# Fitting a nanobody to an acidic site on an MmcQ-like protein

This site on an MmcQ-like protein from Bacteroidota posed a mixed chemical problem. Its hydrophobic side chains lie among many glutamates and aspartates, so a binder has to cover greasy surface without leaving carboxylates stripped of water and short of a partner. All structures and effects described here came from computation, and none from experiment.

Target sequence: MADIIQIQELCLSLPGVEECFPFDETTLVFKVSGKMFALIPLEKDPQMMVKCDPDLAEEWRLRFEEVEPAFHMNKKHWNSVILGGTLSWERVEKMLLHSYYLVVQGLPKRLRCTLTLPDSLADYAHPQL

Starting nanobody (VHH): QVQLQESGGGLVQPGGSLRLSCAASGFTLDSGVLSWVRQAPGEGREWVSFIPVKDDKAYYADSVKGRFTIARDNVKNTLYLLMDSLKSDDTAVYYCAKWERTSGNRVRSYWGQGTQVTVSS

Numbering runs sequentially along each chain and follows no antibody scheme. Each step was made on the best design so far, called the reference, and compared with it. Residues belong to the nanobody unless assigned to the target.

## 1. P52H+N105Y+V107R

Predicted binding was far weaker with P52H+N105Y+V107R. In the starting design, P52 in CDR2 rested against target E43. In CDR3, N105 paired its backbone with that of target F21, and V107 nestled against target E19, C20, F21 and L28. The variant could not be placed reliably. All three side chains grew, so crowding was plausible, but none could be blamed individually.

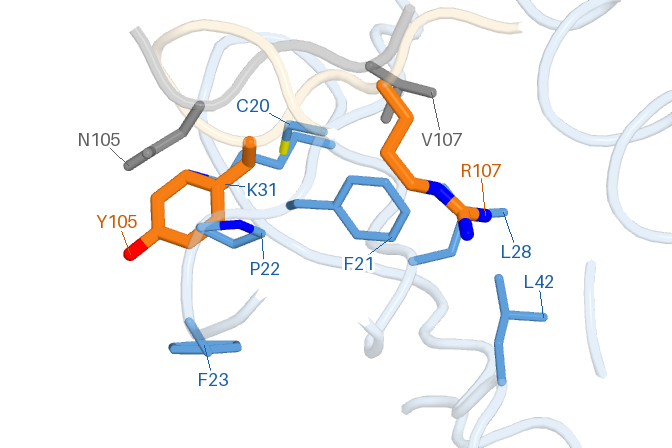
V107R and N105Y laid onto the reference pose, with old side chains gray, new ones orange, and target residues including C20, F21, P22 and L28 blue. Only one of the repeated predictions is pictured each time, with dashes for its possible hydrogen bonds; the description keeps to bonds found in a majority of the models.

## 2. V107T

V107T alone sharply lowered predicted affinity, and no dependable binding mode remained. Threonine has nearly the shape of valine, with a hydroxyl replacing one methyl. This suggested that the spot beside target F21 and L28 favored nonpolar surface, perhaps because a hydroxyl there would lose water without gaining a partner.

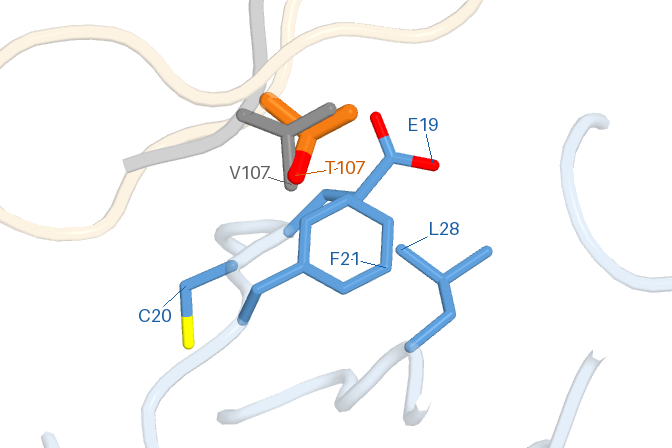
V107T beside target E19, C20, F21 and L28.

## 3. Y59E+R101T+R106L

Y59E+R101T+R106L was predicted to be severely damaging. Y59 in CDR2 had lain along target E43, K44 and D45, hydrogen bonding to the E43 backbone. In CDR3, R101 had covered target F21, D24 and E25, while R106 formed a salt bridge with target E18. No trustworthy complex emerged. Removing two positive charges and adding a negative one probably suited this acidic surface poorly.

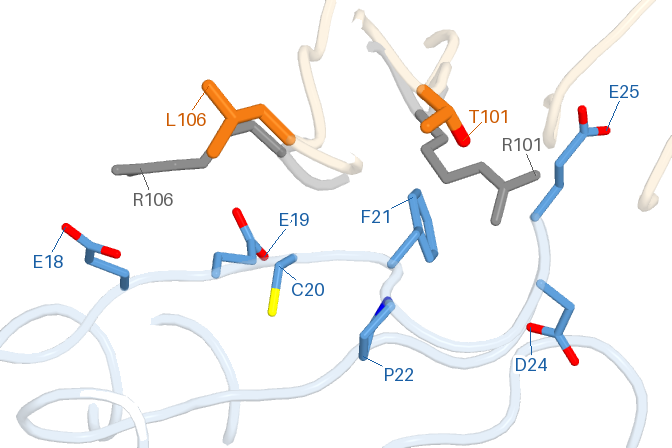
R101T and R106L superimposed on the reference pose, near target E18, F21, D24 and E25.

## 4. F50L+Y59E+N105F

The F50L+Y59E+N105F variant was expected to be a much weaker binder. F50 in CDR2 had contacted target I4 and L42, and leucine offered less surface to span them. Glutamate at 59 would have approached target E43 and D45, and phenylalanine added bulk near target P22. These remained guesses, since the variant had no convincing placement.

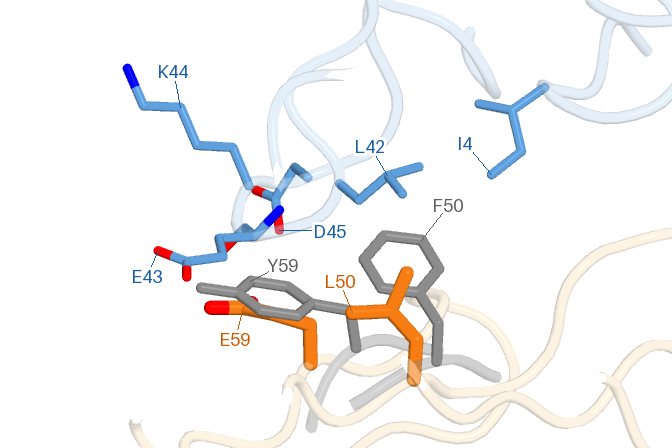
Y59E and F50L with target I4, L42, E43, K44 and D45.

## 5. Y59I+W99M+N105M

Predicted affinity increased with Y59I+W99M+N105M, which became the reference. I59 touched target K44 but gave up the tyrosine's hydrogen bond. M99 in CDR3 kept contact with target F21 and lost target Q8, while M105 preserved the backbone pairing with target F21 and leaned on target P22.

Elsewhere, R101 gained a hydrogen bond to the backbone of target P22, whereas V37 lost target I5 and V107 lost target L28. With so much contact lost, the interface did not readily explain the gain. Flexible methionines may have let CDR3 settle better, but no substitution was isolated.

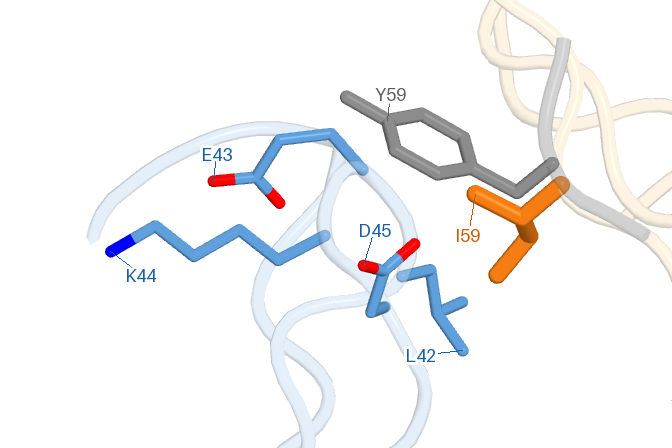
Y59I beside target L42, E43, K44 and D45.

## 6. G32L

G32L made predicted binding far weaker. G32 in CDR1 had only grazed target E25, yet the leucine variant found no reliable fit. A glycine with little contact can still matter by leaving room or permitting an unusual backbone shape, and a leucine may have been too bulky here.

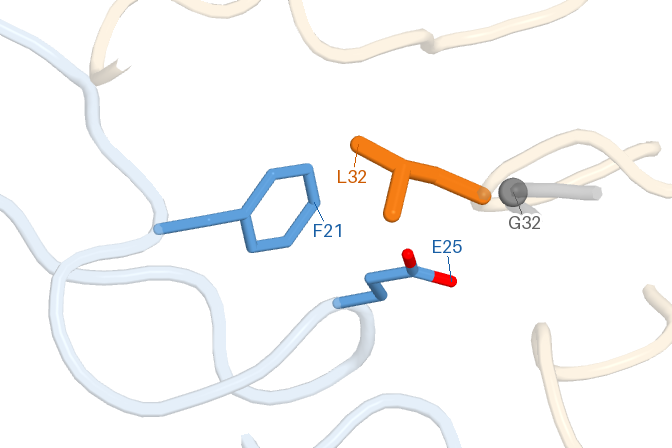
G32L overlaid on the reference pose, next to target F21 and E25.

## 7. F50L+R101S+V107L

Predicted affinity was much lower for F50L+R101S+V107L. In the reference, F50 touched target L42, R101 hydrogen bonded to the backbone of target F21 and P22, and V107 lay against target E19, C20 and F21. The new arrangement was too uncertain to read. Serine probably lacked arginine's reach, and either leucine may have been the wrong shape despite being hydrophobic.

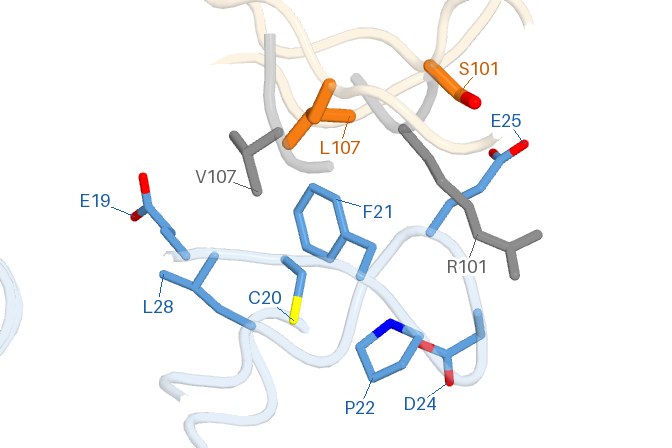
V107L and R101S laid onto the reference pose, near target E19, C20, F21, P22 and E25.

## 8. R101V+R106E+V107H

R101V+R106E+V107H was predicted to be highly damaging, and it gave no credible complex. Valine could not reproduce the side-chain hydrogen bonds of R101, glutamate at 106 would have faced the like charge of target E18, and histidine put a larger, polar ring in place of V107. Any of these could have contributed.

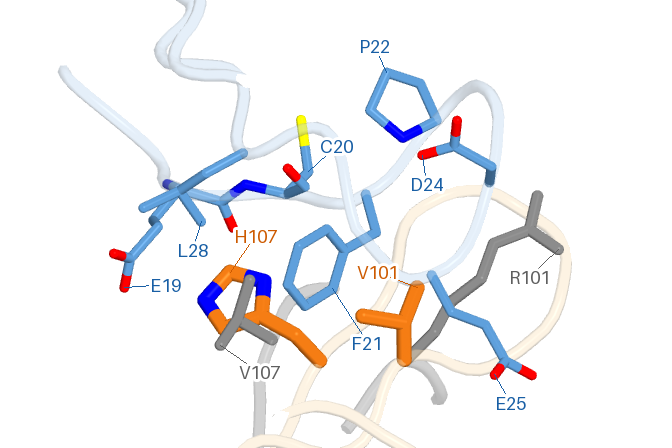
V107H and R101V superimposed on the reference pose, with target C20, F21, D24, E25 and L28.

## 9. R106L

R106L was predicted to be tolerated, with about the same affinity, and was not carried forward. Leucine replaced the salt bridge to target E18 with simple contact. V107 gained a backbone hydrogen bond with target E19, while V33 in CDR1 lost target T26. The salt bridge thus seemed dispensable, at least when other contacts along this target strand could compensate.

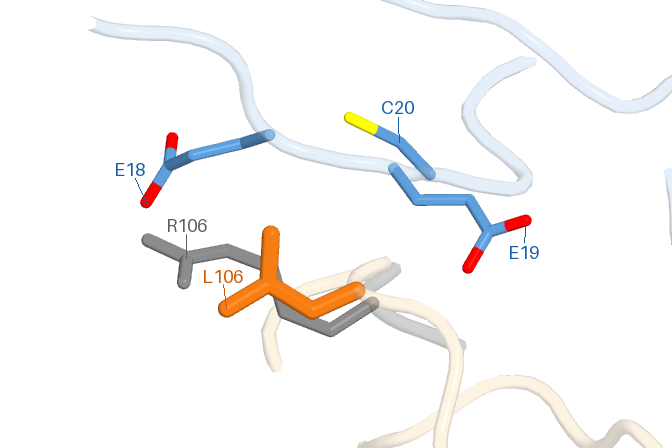
R106L alongside target E18, E19 and C20.

## 10. P52L

Predicted binding was stronger with P52L, and this variant became the reference. Proline had touched target T26 and E43; leucine kept both and also reached target L42, plausibly filling the space between these loops better.

Nearby, K57 gained a hydrogen bond to the backbone of target E43, and I59 shifted from target K44 to E43. There were apparent costs too: D55 came close to the like charge of target E43, V33 lost target T26, and framework W47 lost a hydrogen bond to target D3.

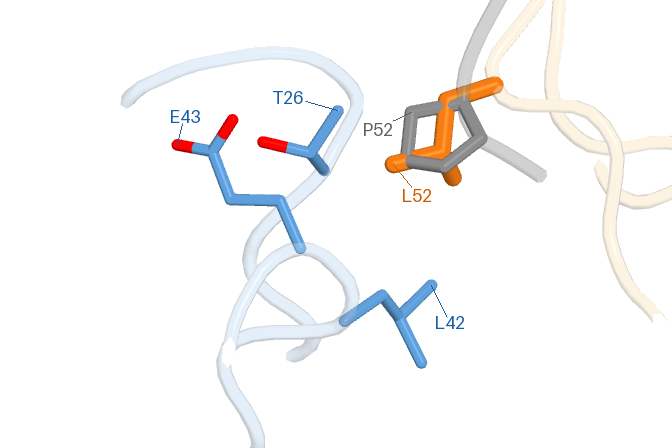
P52L among target T26, L42 and E43.

## 11. F50W

F50W left predicted affinity essentially unchanged, so the reference stayed. Phenylalanine had contacted target L42. Tryptophan also reached target I4 and hydrogen bonded to the target L42 backbone, as its indole NH allows. R101 picked up target E25 and D55 moved clear of target E43, but V107 lost a backbone hydrogen bond with target E19. Gains and losses may have cancelled.

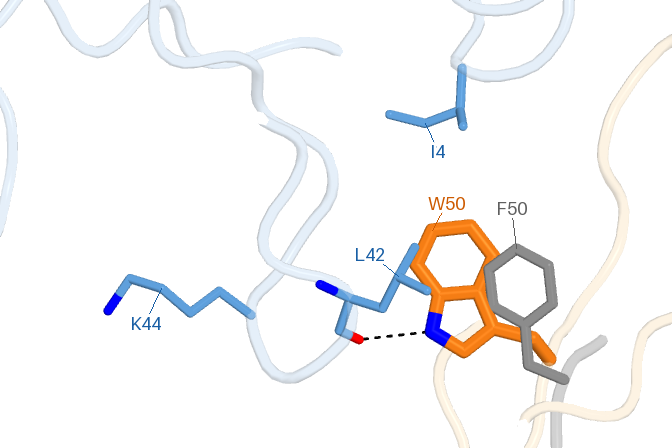
F50W with target I4, L42 and K44.

## 12. D55N

D55N was predicted to be tolerated without benefit and was not kept. It turned a like-charge approach to target E43 into a hydrogen bond. That looked favorable, so the contacts did not explain the flat result; perhaps water had already screened the repulsion.

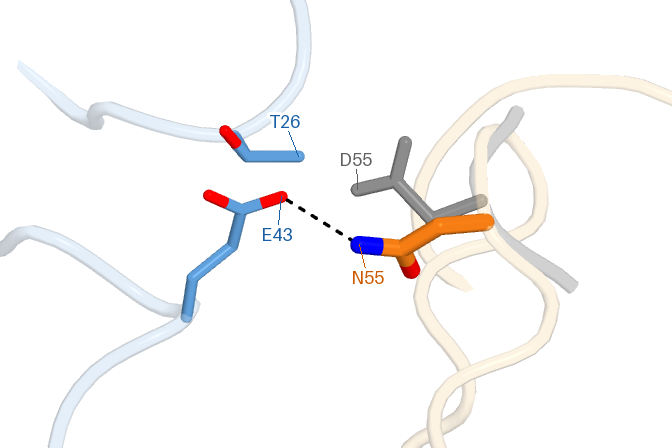
D55N near target T26 and E43.

## 13. F50W+S103P+S109H

The F50W+S103P+S109H variant was expected to be a stronger binder and became the reference. W50 again contacted target I4 and L42 and bonded to the latter's backbone. In CDR3, S109 had only brushed target E19, whereas H109 hydrogen bonded to it. Position 103 made no lasting contact before or after. In CDR2, K54 gained contact with target T26, and D55 no longer crowded target E43.

Because F50W alone had been neutral, the gain presumably needed at least one CDR3 substitution. The histidine's hydrogen bond and loop stiffening by proline were both candidates.

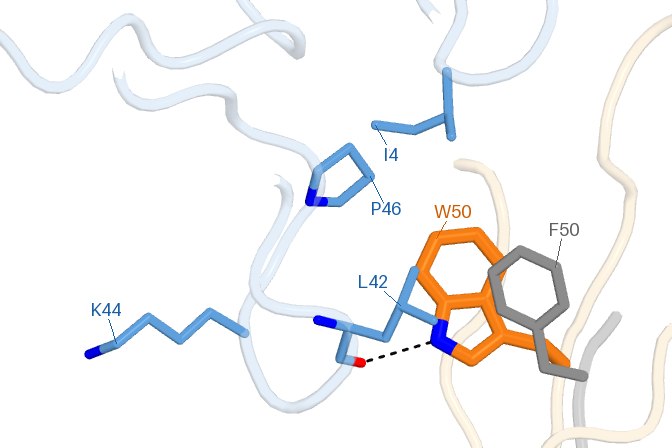
F50W among target I4, L42, K44 and P46.

## 14. K54D+R106S+H109T

Predicted affinity decreased with K54D+R106S+H109T. K54 had touched target T26 and formed a salt bridge with target E43, while D54 instead sat near the like charge of target E25. S106 lost the bridge to target E18 and only skimmed target E19 and C20. T109 lost the hydrogen bond to target E19, and framework R45 lost contact with target I5. Three target glutamates had lost partners together, which likely mattered, though the shares were unknown.

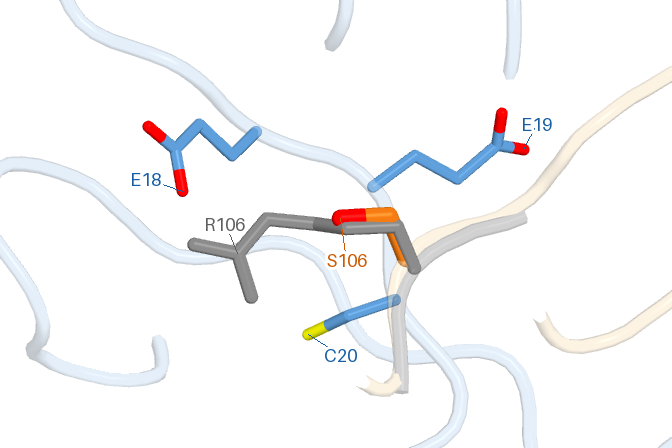
R106S beside target E18, E19 and C20.

## 15. L34I+I59Y+R101K

L34I+I59Y+R101K gave weaker predicted binding. Position 34 in CDR1 had no persistent target contact in either form, and Y59 touched target E43 as isoleucine had. K101 kept the hydrogen bond to the target F21 backbone and traded target D24 for E25, to which its own backbone bonded. K57 lost its hydrogen bond to the target E43 backbone, a possible cause, but the contacts identified no single culprit.

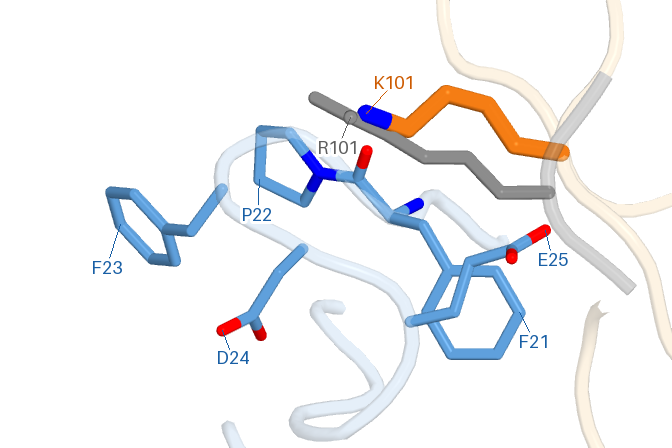
R101K along the target loop from F21 to E25.

## 16. R101S

R101S alone was predicted to be damaging. Serine touched target F21 and E25, but the hydrogen bond to the target F21 backbone disappeared. M105 also lost both its backbone pairing with target F21 and its contact with target P22, while K54 moved from target T26 to E25. The long arginine therefore seemed to help hold neighboring CDR3 residues against this loop.

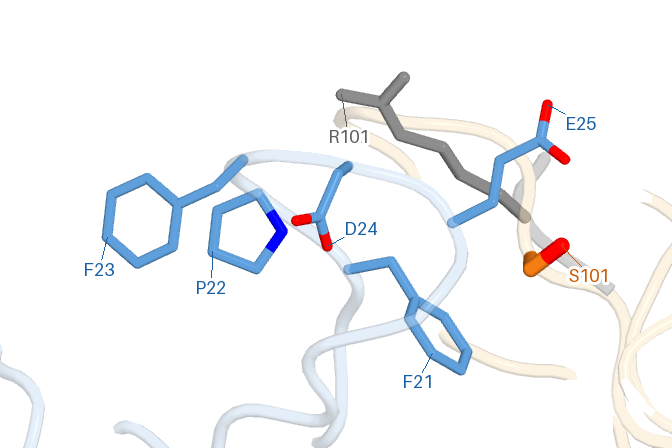
R101S with target F21, P22, F23, D24 and E25.

## 17. G32P+K54H+I59V

Predicted affinity was lower for G32P+K54H+I59V. P32 gained contact with target F21 and E25, and H109 settled against target E19. However, H54 lost the lysine's contacts with target T26 and E43. V59 left target E43 for glancing contact with target L42, K44 and P46, and V33 lost target L42. The losses may have outweighed the gains, or proline may have strained CDR1.

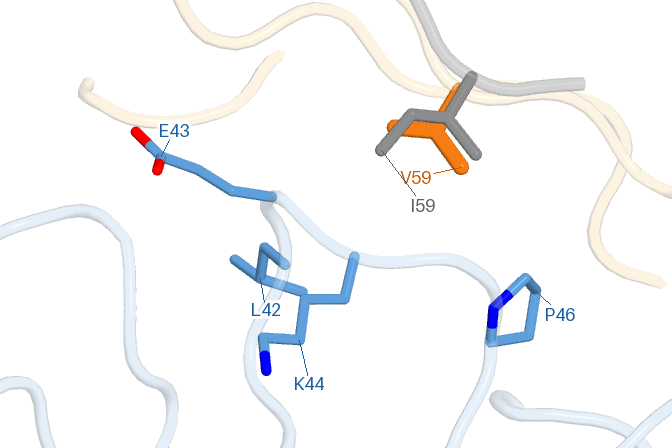
I59V near target L42, E43, K44 and P46.

## The best design and what this target wants

The best design came from step 13. It carried F50W+P52L+Y59I+W99M+S103P+N105M+S109H, had a confidently modelled interface, and was expected to be a far stronger binder than the start.

Final sequence: QVQLQESGGGLVQPGGSLRLSCAASGFTLDSGVLSWVRQAPGEGREWVSWILVKDDKAIYADSVKGRFTIARDNVKNTLYLLMDSLKSDDTAVYYCAKMERTPGMRVRHYWGQGTQVTVSS

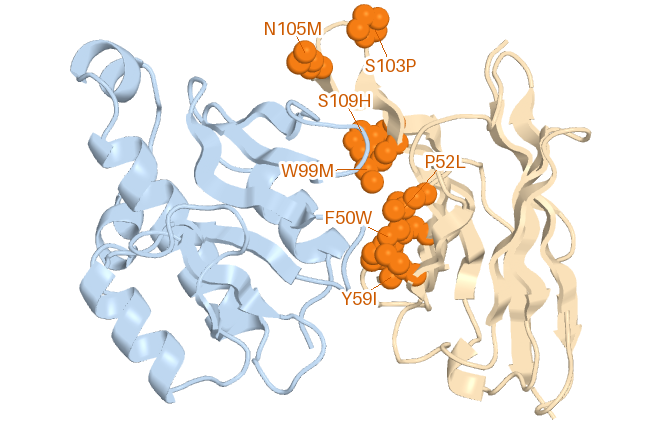
The final complex, with the target pale blue, the nanobody pale orange, and side chains that differ from the start as orange spheres.

Along target E18 to E25, the predictions favored a closely fitted CDR3. That meant a small, nonpolar valine at 107, an arginine at 101 reaching the target F21 backbone, and backbone pairing from 105, which asparagine and methionine both supplied. H109 offered target E19 a hydrogen bond, although its benefit was never isolated. Position 106 accepted arginine or leucine against target E18.

Around target I4, T26, L42 and E43, the predictions favored hydrophobic CDR2 side chains bordered by lysines. Leucine at 52 was the only substitution shown to raise predicted affinity on its own. It was accompanied by an aromatic residue at 50, isoleucine at 59, and K54 and K57 engaging target E43. The unchanged framework completed the interface, with V37 and R45 on target I5, R45 bridging to target E9, and the W47 backbone bonding to target D3.

The predictions argued against polarity at 107, a short side chain at 101 and a bulky leucine at 32. Larger residues at 107 and new acidic residues at 54, 59 or 106 also deserve caution: they appeared only in combinations, but each of those had lower predicted affinity.